# Nanobody design against a DUF5666 domain-containing protein

The target is a DUF5666 domain-containing protein from a Gemmatimonadales bacterium.

Target sequence: MPLGRLGVGALLVVALWSSACVDRERPSFLGPNNSLGPVIDIQVPSQDTTVVLGSNVLVAGLAVDLDGVDVVIFDVIGVNFTLPPLNTDADTVLFSFTVPTSGLVAGDTVTVGIFGFDLLGERGDTAFRRVVLQ

Starting nanobody, numbered sequentially along the chain: QVQLQESGGGLVQAGGSLRLSCAVSGIIFSSYFLYWYRQAPGKQRELVAIILSETITHYADSAKGRFTISRDNTKNTVYLQMDNLKPEDTAVYYCNAGRLFDEYWGQGTQVTVSS

The predicted pose of the binder on its target:
């Protein structure tokens, strides 16, 4: 099956629904309703981390949704920094941005949350990264 | 303690307009993103609009050009102006206030658009 932005998924979505008996389901504790929206993969930083005081934080990754990613929202806490949403209609969307840390001190935490909505209006799970200044 | 109360729903003829309001208490309103969602009978809840600040907004395709989200941080209220309403806009409309670790929902207000 081609996995592009084609509407062929309507029939296959029904078939996949009927094929809920497929052997490789995700664990039930992952909340299937939120898993229908875009999946966010934060690649940089690859995990929660620390940075040297005075260093800015690079954040990069991708959002993926076979129904098409409509928008990616960036919610950054611990610093006075706001990004506009990333508007798109592609199945795979790259993002990259730098969070300034001027005015923060050792021990301060920056938390980056990223989530999206697909073209069907479904929200995906929020991906997080926590960064502590040392 | 946190309360989100929607109002302004009702019955309207196709082509008409409604303005939804959501009054929010118990949070620092200006620090939250505000959302409108809707859920029609038999359908999944879907995004309608997002307002991150007084000037930064996003609309679902079904709402673009017809609906306008706005917020008044002095009244702790978010609005949805809905113009050129269609029968497919019939749904319960929900207000949501969200921040990274906090999310709050209103109870919803019914909008019914007759043909």
């Amino acid at each position: 099956m081609p996995l592009g932005r084609l509407g062929v998924g309507a029939l296959l979505v029904v078939a996949l629904w009927s094929s809920a008996c497929v052997d490789r389901e995700r664990p039930s504790f992952l909340g299937p309703n939120n898993s229908l929206g875009p999946v966010i993969d934060i690649q940089v930083p690859s995990q929660d981390t620390t940075v040297v005081l005075g260093s800015n934080v690079l954040v990069a990754g991708l959002a993926v949704d076979l129904d098409g990613v409509d928008v990616v929202i960036f919610d950054v806490i611990g610093v006075n920094f706001t990004l506009p949403p990333l508007n798109t209609d592609a199945d795979t969307v790259l993002f990259s941005f730098t969070v300034p840390t001027s005015g923060l001190v050792a021990g301060d935490t920056v938390t980056v949350g990223i989530f999206g909505f697909d073209l069907l209006g479904e929200r995906g799970d929020t991906a997080f990264r926590r960064v502590v200044l040392q | 303690q946190v309360q989100l109360q929607e109002s302004g729903g009702g019955l309207v003829q196709a082509g008409g307009s409604l303005r939804l309001s959501c009054a929010v208490s118990g949070i620092i309103f200006s620090s939250y993103f505000l959302y409108w969602y809707r859920q029609a009978p038999g359908k999944q809840r879907e995004l309608v609009a997002i307002i991150l600040s007084e000037t930064i907004t996003h609309y679902a395709d079904s709402a673009k050009g017809r609906f306008t989200i706005s917020r008044d941080n002095t009244k702790n209220t978010v609005y949805l102006q809905m113009d050129n309403l269609k029968p497919e806009d019939t749904a319960v409309y929900y207000c949501n206030a969200g921040r990274l670790f906090d999310e709050y929902w209103g109870q919803g207000t019914q909008v019914t658009v007759s043909s």

Nothing here is measured in a laboratory: both the structures and the effects of the replacements are computed predictions.

## Step 1: p.Tyr35Met

The starting design is the first incumbent, the best design so far. Its Tyr35, in CDR1, rests against Phe115 and Phe117 on a target strand. Replacing it with methionine is predicted to be damaging. The variant has no reliable binding pose, perhaps because a flexible chain cannot match the way an aromatic ring fits against the phenylalanines.

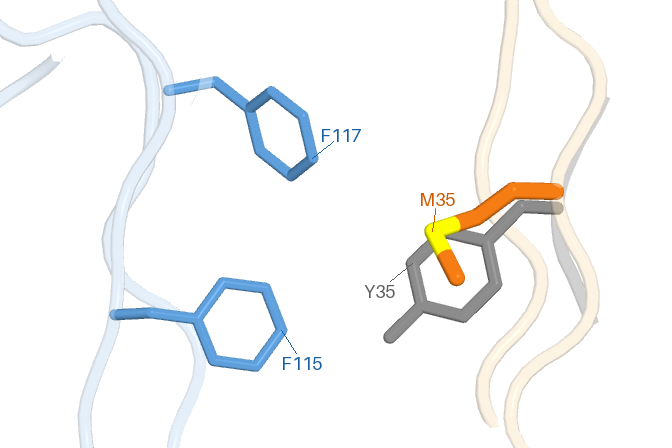
p.Tyr35Met beside target Phe115 and Phe117, with the old side chain in gray, the new one in orange and target residues in blue. Dashes in these pictures mark polar contacts in a single prediction; the text counts only contacts that most of the models share.

## Step 2: p.Leu34Met + p.Leu100Val

Leu34 in CDR1 has no lasting contact with the target. Leu100 in CDR3 forms a backbone hydrogen bond to target Asp75 and packs against Asp75, Ile77, Thr111, Gly113 and Phe128. Together, the replacements are predicted to be damaging, and no convincing complex emerges. Methionine might disturb the nanobody's core and valine shortens a contact residue, but this step cannot separate their effects.

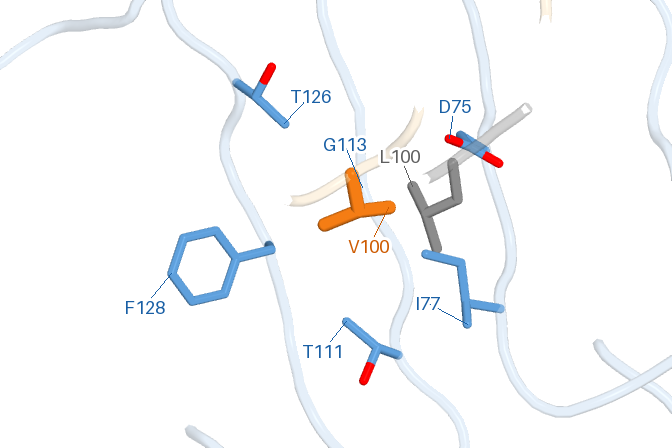
p.Leu100Val with target Asp75, Ile77, Thr111, Gly113 and Phe128.

## Step 3: p.Phe33Val

Phe33 in CDR1 lies over the target's strand residues Ile73 and Asp75. Valine here is predicted to be severely damaging and leaves the pose uncertain. Although both residues are hydrophobic, this surface probably needs the particular reach and flat shape of the phenyl ring.

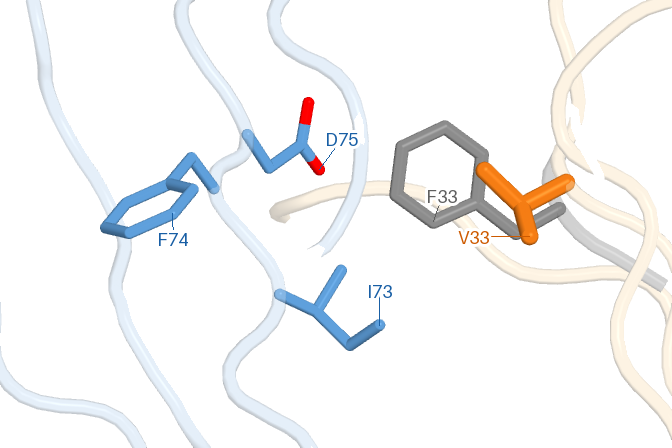
p.Phe33Val next to target Ile73, Phe74 and Asp75.

## Step 4: p.His58Met

His58 in CDR2 hydrogen-bonds to target Asp70 and Asn87 while touching Val71. Its replacement by methionine is predicted to be highly damaging. No dependable pose is found. Methionine offers similar bulk but lacks the ring nitrogens, so the lost hydrogen bonds are a likely cause.

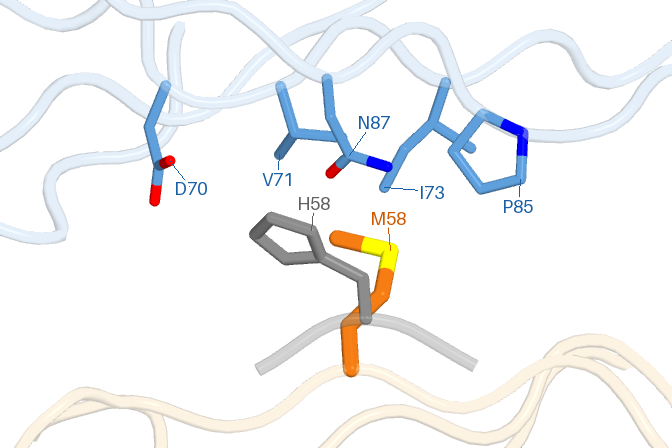
p.His58Met among target Asp70, Val71 and Asn87.

## Step 5: p.Ser31Pro

Ser31 belongs to CDR1 and makes no consistent contact with the target. Proline is predicted to be advantageous, and this design becomes the incumbent. Pro31 also stays clear of the target, while the nanobody's Arg99 loses its packing against target Ile77, so the contacts do not explain the gain. Proline restricts the backbone and may help hold CDR1 in a suitable shape.

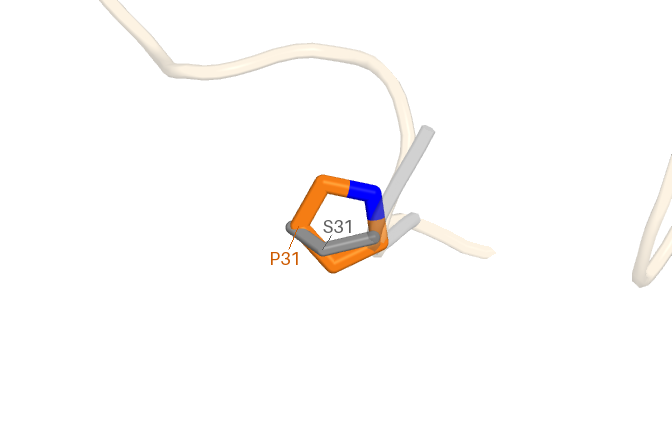
p.Ser31Pro, with no target residue near enough to be drawn.

## Step 6: p.His58Asp

This step exchanges the nanobody's His58, the hydrogen-bond partner of target Asp70 and Asn87, for aspartate. The change is predicted to be severely damaging, with no trustworthy pose. A carboxylate ordinarily cannot donate a hydrogen bond and would be expected to repel Asp70. Polarity alone seems insufficient here.

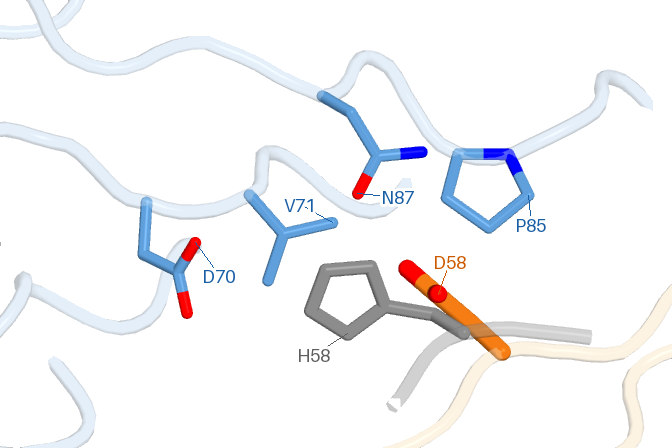
p.His58Asp near target Asp70, Val71 and Asn87.

## Step 7: p.Arg99Ile

Arg99 in CDR3 packs against target Asp75 and forms a salt bridge with it. Isoleucine is predicted to be very damaging. The variant cannot be placed on the target with confidence, plausibly because a short, uncharged side chain leaves Asp75 without its positive partner.

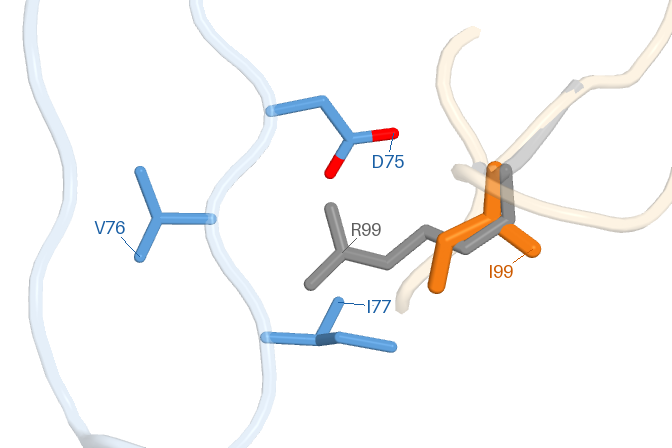
p.Arg99Ile, laid onto the earlier design's pose, with target Asp75, Val76 and Ile77.

## Step 8: p.Arg99Ala + p.Leu100Ile

These CDR3 neighbours both engage target Asp75, Arg99 through its salt bridge and Leu100 through its backbone. Leu100 also covers target Ile77, Thr111, Gly113 and Phe128. The pair of replacements is predicted to be strongly damaging, and the pose is unresolved. Losing the arginine could be enough, as step 7 suggests, but the effect of isoleucine at position 100 is not isolated.

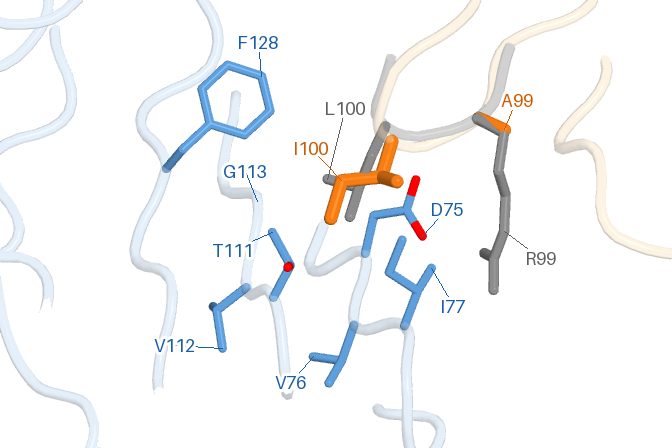
p.Arg99Ala + p.Leu100Ile, laid onto the earlier design's pose, with target Asp75, Ile77, Thr111, Gly113 and Phe128.

## Step 9: p.Glu103Asp

Glu103 in CDR3 forms a salt bridge with Arg123 in a target loop. Shortening it to aspartate is predicted to be advantageous, and the replacement joins Pro31 in the incumbent.

Asp103 keeps the negative charge but has no persistent target contact. Elsewhere in the nanobody, Arg99 gains a hydrogen bond to the backbone of target Val76, and Leu100 loses contact with target Gly113. The bridge to Arg123 thus appears dispensable, and the benefit may come from a small adjustment of CDR3.

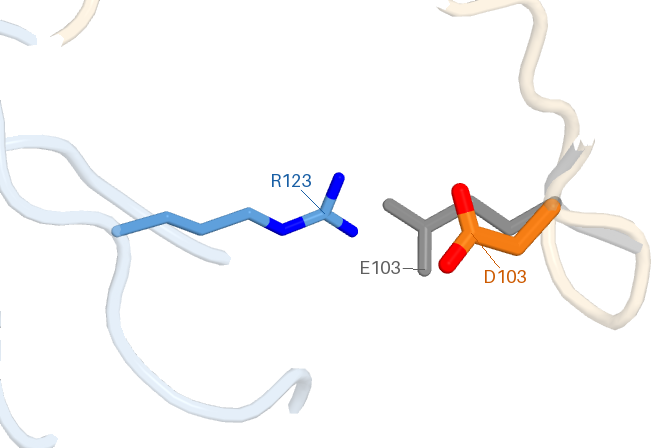
p.Glu103Asp and target Arg123.

## Step 10: p.Arg99Met

In the incumbent, the nanobody's Arg99 makes a salt bridge with target Asp75, packs against Asp75 and Ile77, and hydrogen-bonds to the Val76 backbone. Methionine in its place is predicted to be highly damaging and yields no credible pose. Since it preserves much of arginine's length and flexibility, the charged, hydrogen-bonding tip is probably what matters.

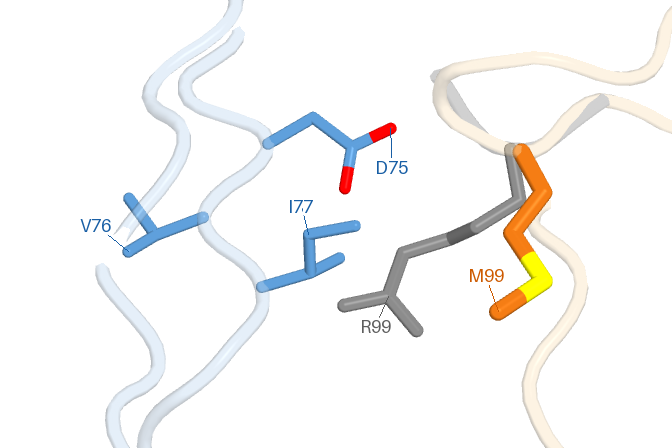
p.Arg99Met, laid onto the earlier design's pose, beside target Asp75, Val76 and Ile77.

## Step 11: p.Ile50Leu + p.Ile56Asp

Both positions are in CDR2: Ile50 meets the target's strand residues Ile73 and Phe117, and Ile56 meets Pro85 in a target loop. The combination is predicted to be advantageous, so both replacements are carried forward.

Leu50 keeps the same partners, while Asp56 touches Pro84 as well as Pro85. The nanobody's Leu52 now reaches target Ile73, and its His58 adds packing against target Asp70. CDR2 seems to sit more closely on the target, though this step alone cannot credit either replacement.

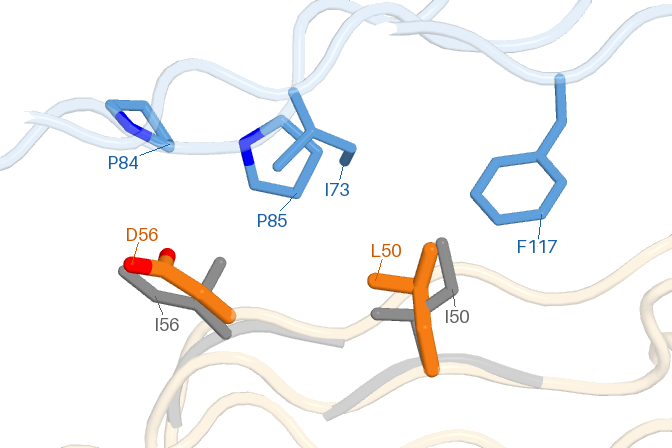
p.Ile50Leu + p.Ile56Asp, with the old binder laid onto the new pose, near target Ile73, Pro84, Pro85 and Phe117.

## Step 12: p.Leu50Ile

The nanobody's Leu50, which lies against target Ile73 and Phe117, reverts to isoleucine while Asp56 stays. The reversion is predicted to be damaging. Ile50 touches the same residues, and Phe101 in CDR3 even gains contact with target Ile77, so the contacts do not account for the decline. Leucine branches farther from the backbone and may simply fit better. It appears to help when Asp56 is present, but the value of Asp56 itself remains unclear.

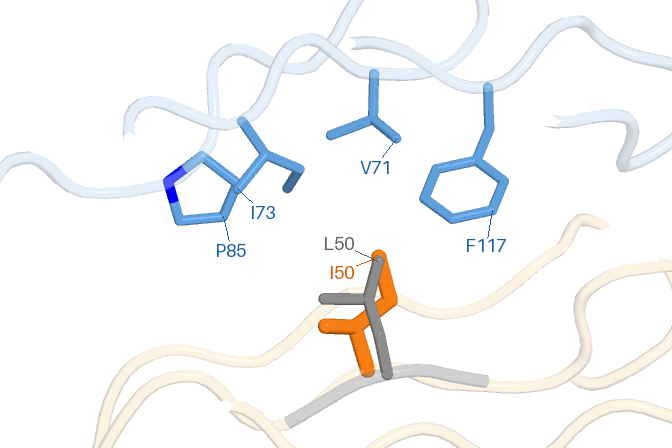
p.Leu50Ile with target Ile73 and Phe117.

## Step 13: p.Arg99His

The incumbent's Arg99 pairs with the charge of target Asp75 and leans on Ile77. A severely damaging effect is predicted for histidine. His99 hydrogen-bonds to Asp75, but the salt bridge and the Ile77 contact are gone. Histidine is shorter and mostly neutral at physiological pH, which suggests that a hydrogen bond cannot substitute for arginine's charge and reach.

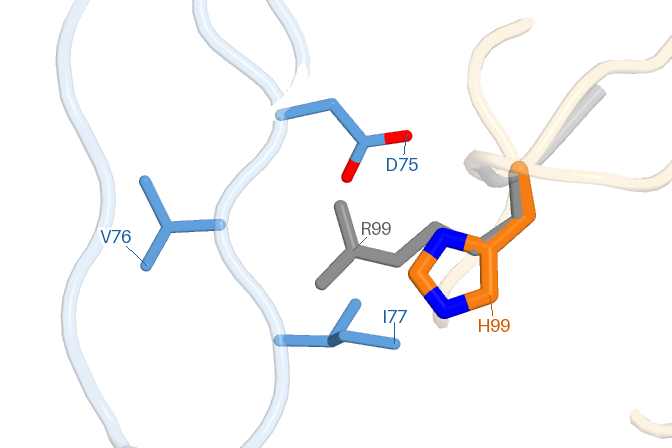
p.Arg99His alongside target Asp75, Val76 and Ile77.

## Step 14: p.His58Met

The replacement from step 4 is now made in the current incumbent, where His58 hydrogen-bonds to target Asp70 and Asn87 and packs against Asp70 and Val71. It is again predicted to be highly damaging.

Met58 retains only Val71, and the nanobody shifts. Its Phe33 picks up target Phe115, but the framework suffers: Tyr37 leaves target Phe117, Glu46 leaves target Gly121, and Leu47 loses its backbone-to-backbone hydrogen bond with Gly121. The histidine's hydrogen bonds may therefore help position the whole nanobody.

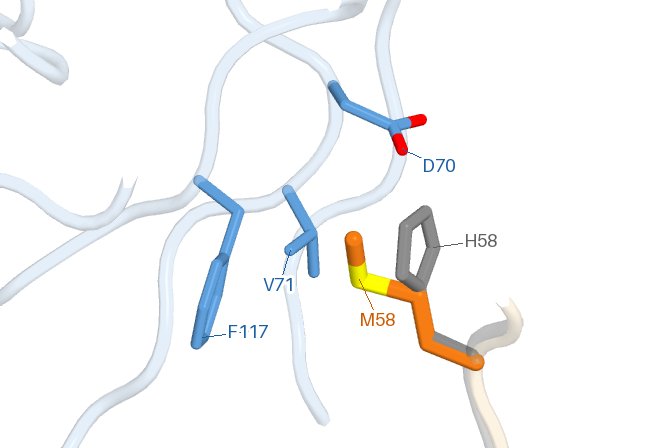
p.His58Met, with the old binder laid onto the new pose, near target Asp70, Val71 and Phe117.

## Step 15: p.Leu100Val

The nanobody's Leu100 hydrogen-bonds through its backbone to target Asp75 and packs against Asp75, Ile77, Thr111 and Phe128. Valine is predicted to be tolerated, with essentially no change, and the incumbent keeps leucine.

Val100 gives up only Thr111, and the hydrogen bond survives, presumably because it does not involve the side chain. This casts suspicion on p.Leu34Met in step 2, although the rest of the design has changed since then.

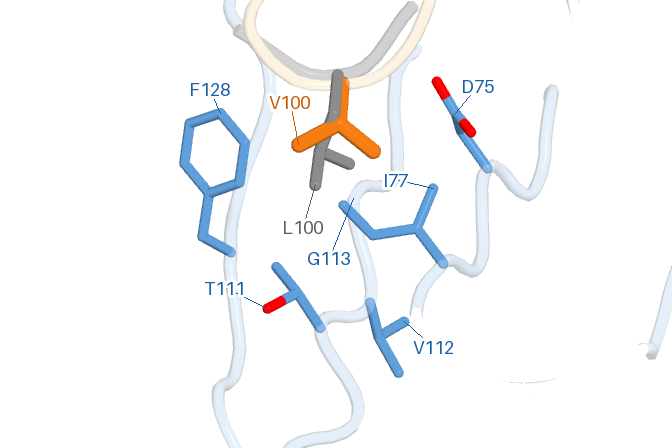
p.Leu100Val among target Asp75, Ile77, Thr111 and Phe128.

## Step 16: p.Phe33Asn

Asparagine replaces the nanobody's Phe33, whose ring covers target Ile73 and Asp75. The effect is predicted to be damaging. Asn33 only grazes those residues, and although the nanobody's Glu54 gains contact with target Thr82, its Arg99 loses both the Asp75 salt bridge and the Ile77 contact. The phenyl ring may help seat CDR3 in addition to providing its own packing.

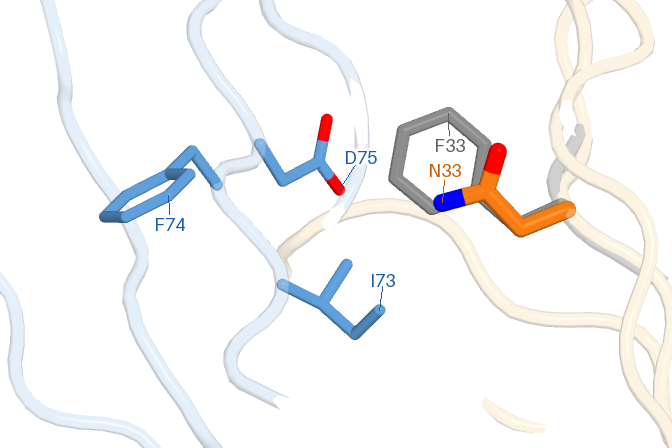
p.Phe33Asn by target Ile73, Phe74 and Asp75.

## Step 17: p.Phe33Trp

Here the nanobody's Phe33, on target Ile73 and Asp75, becomes the larger aromatic tryptophan. This replacement is predicted to be damaging as well. The pose moves, and Trp33 contacts Ile73 and Pro85 but no longer Asp75. The nanobody's Phe101 gains target Ile77, whereas its Leu52 loses Ile73 and Pro85. The indole probably takes space that Leu52 otherwise fills.

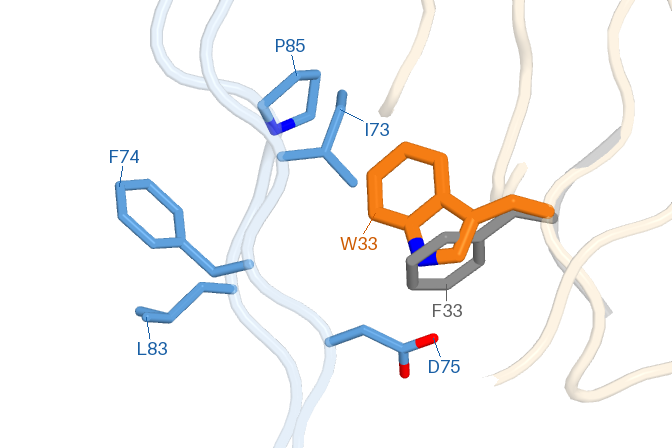
p.Phe33Trp, with the old binder laid onto the new pose, beside target Ile73, Asp75 and Pro85.

## The resulting design

The best design overall is the incumbent from step 11, carrying p.Ser31Pro + p.Ile50Leu + p.Ile56Asp + p.Glu103Asp. It is predicted to be much better than the starting nanobody, and its interface is modelled with confidence.

Final sequence: QVQLQESGGGLVQAGGSLRLSCAVSGIIFSPYFLYWYRQAPGKQRELVALILSETDTHYADSAKGRFTISRDNTKNTVYLQMDNLKPEDTAVYYCNAGRLFDDYWGQGTQVTVSS

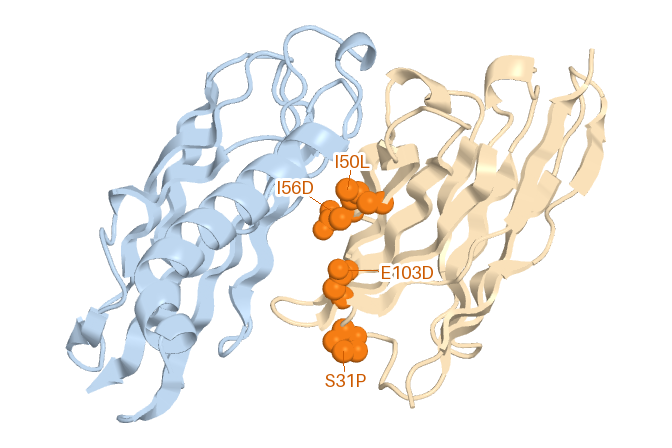
The whole final complex, with the target in pale blue, the nanobody in pale orange and the side chains that differ from the start as orange spheres.

## What this target wants from a binder

The predictions favor specific partners for the target's aspartates. Nanobody position 99 calls for arginine, whose long, positive side chain reaches target Asp75. Position 58 calls for histidine, which hydrogen-bonds to target Asp70 and Asn87. Every alternative tried at either position brings a large predicted loss.

On the target's hydrophobic strands, the predictions favor closely matched shapes: phenylalanine at nanobody position 33 over Ile73, tyrosine at 35 against Phe115 and Phe117, and leucine at 50 against Ile73 and Phe117. Position 100, facing target Ile77 and Phe128, accepts leucine or valine in the final design, with its backbone bonded to Asp75. The nanobody's Tyr37, Glu46, Leu47, Leu52 and Phe101 also make contacts, but their preferences are untested.

Away from direct contact, proline at nanobody position 31 and aspartate at 103 are favored, even at the cost of the salt bridge to target Arg123. Aspartate at 56 is compatible with the target's Pro84 and Pro85, without a demonstrated benefit of its own.

The predictions argue against removing the positive charge at nanobody position 99, putting a hydrophobic or acidic residue at 58, exchanging the ring at 35 for methionine, returning to isoleucine at 50, and making the side chain at 33 either smaller or larger than phenylalanine.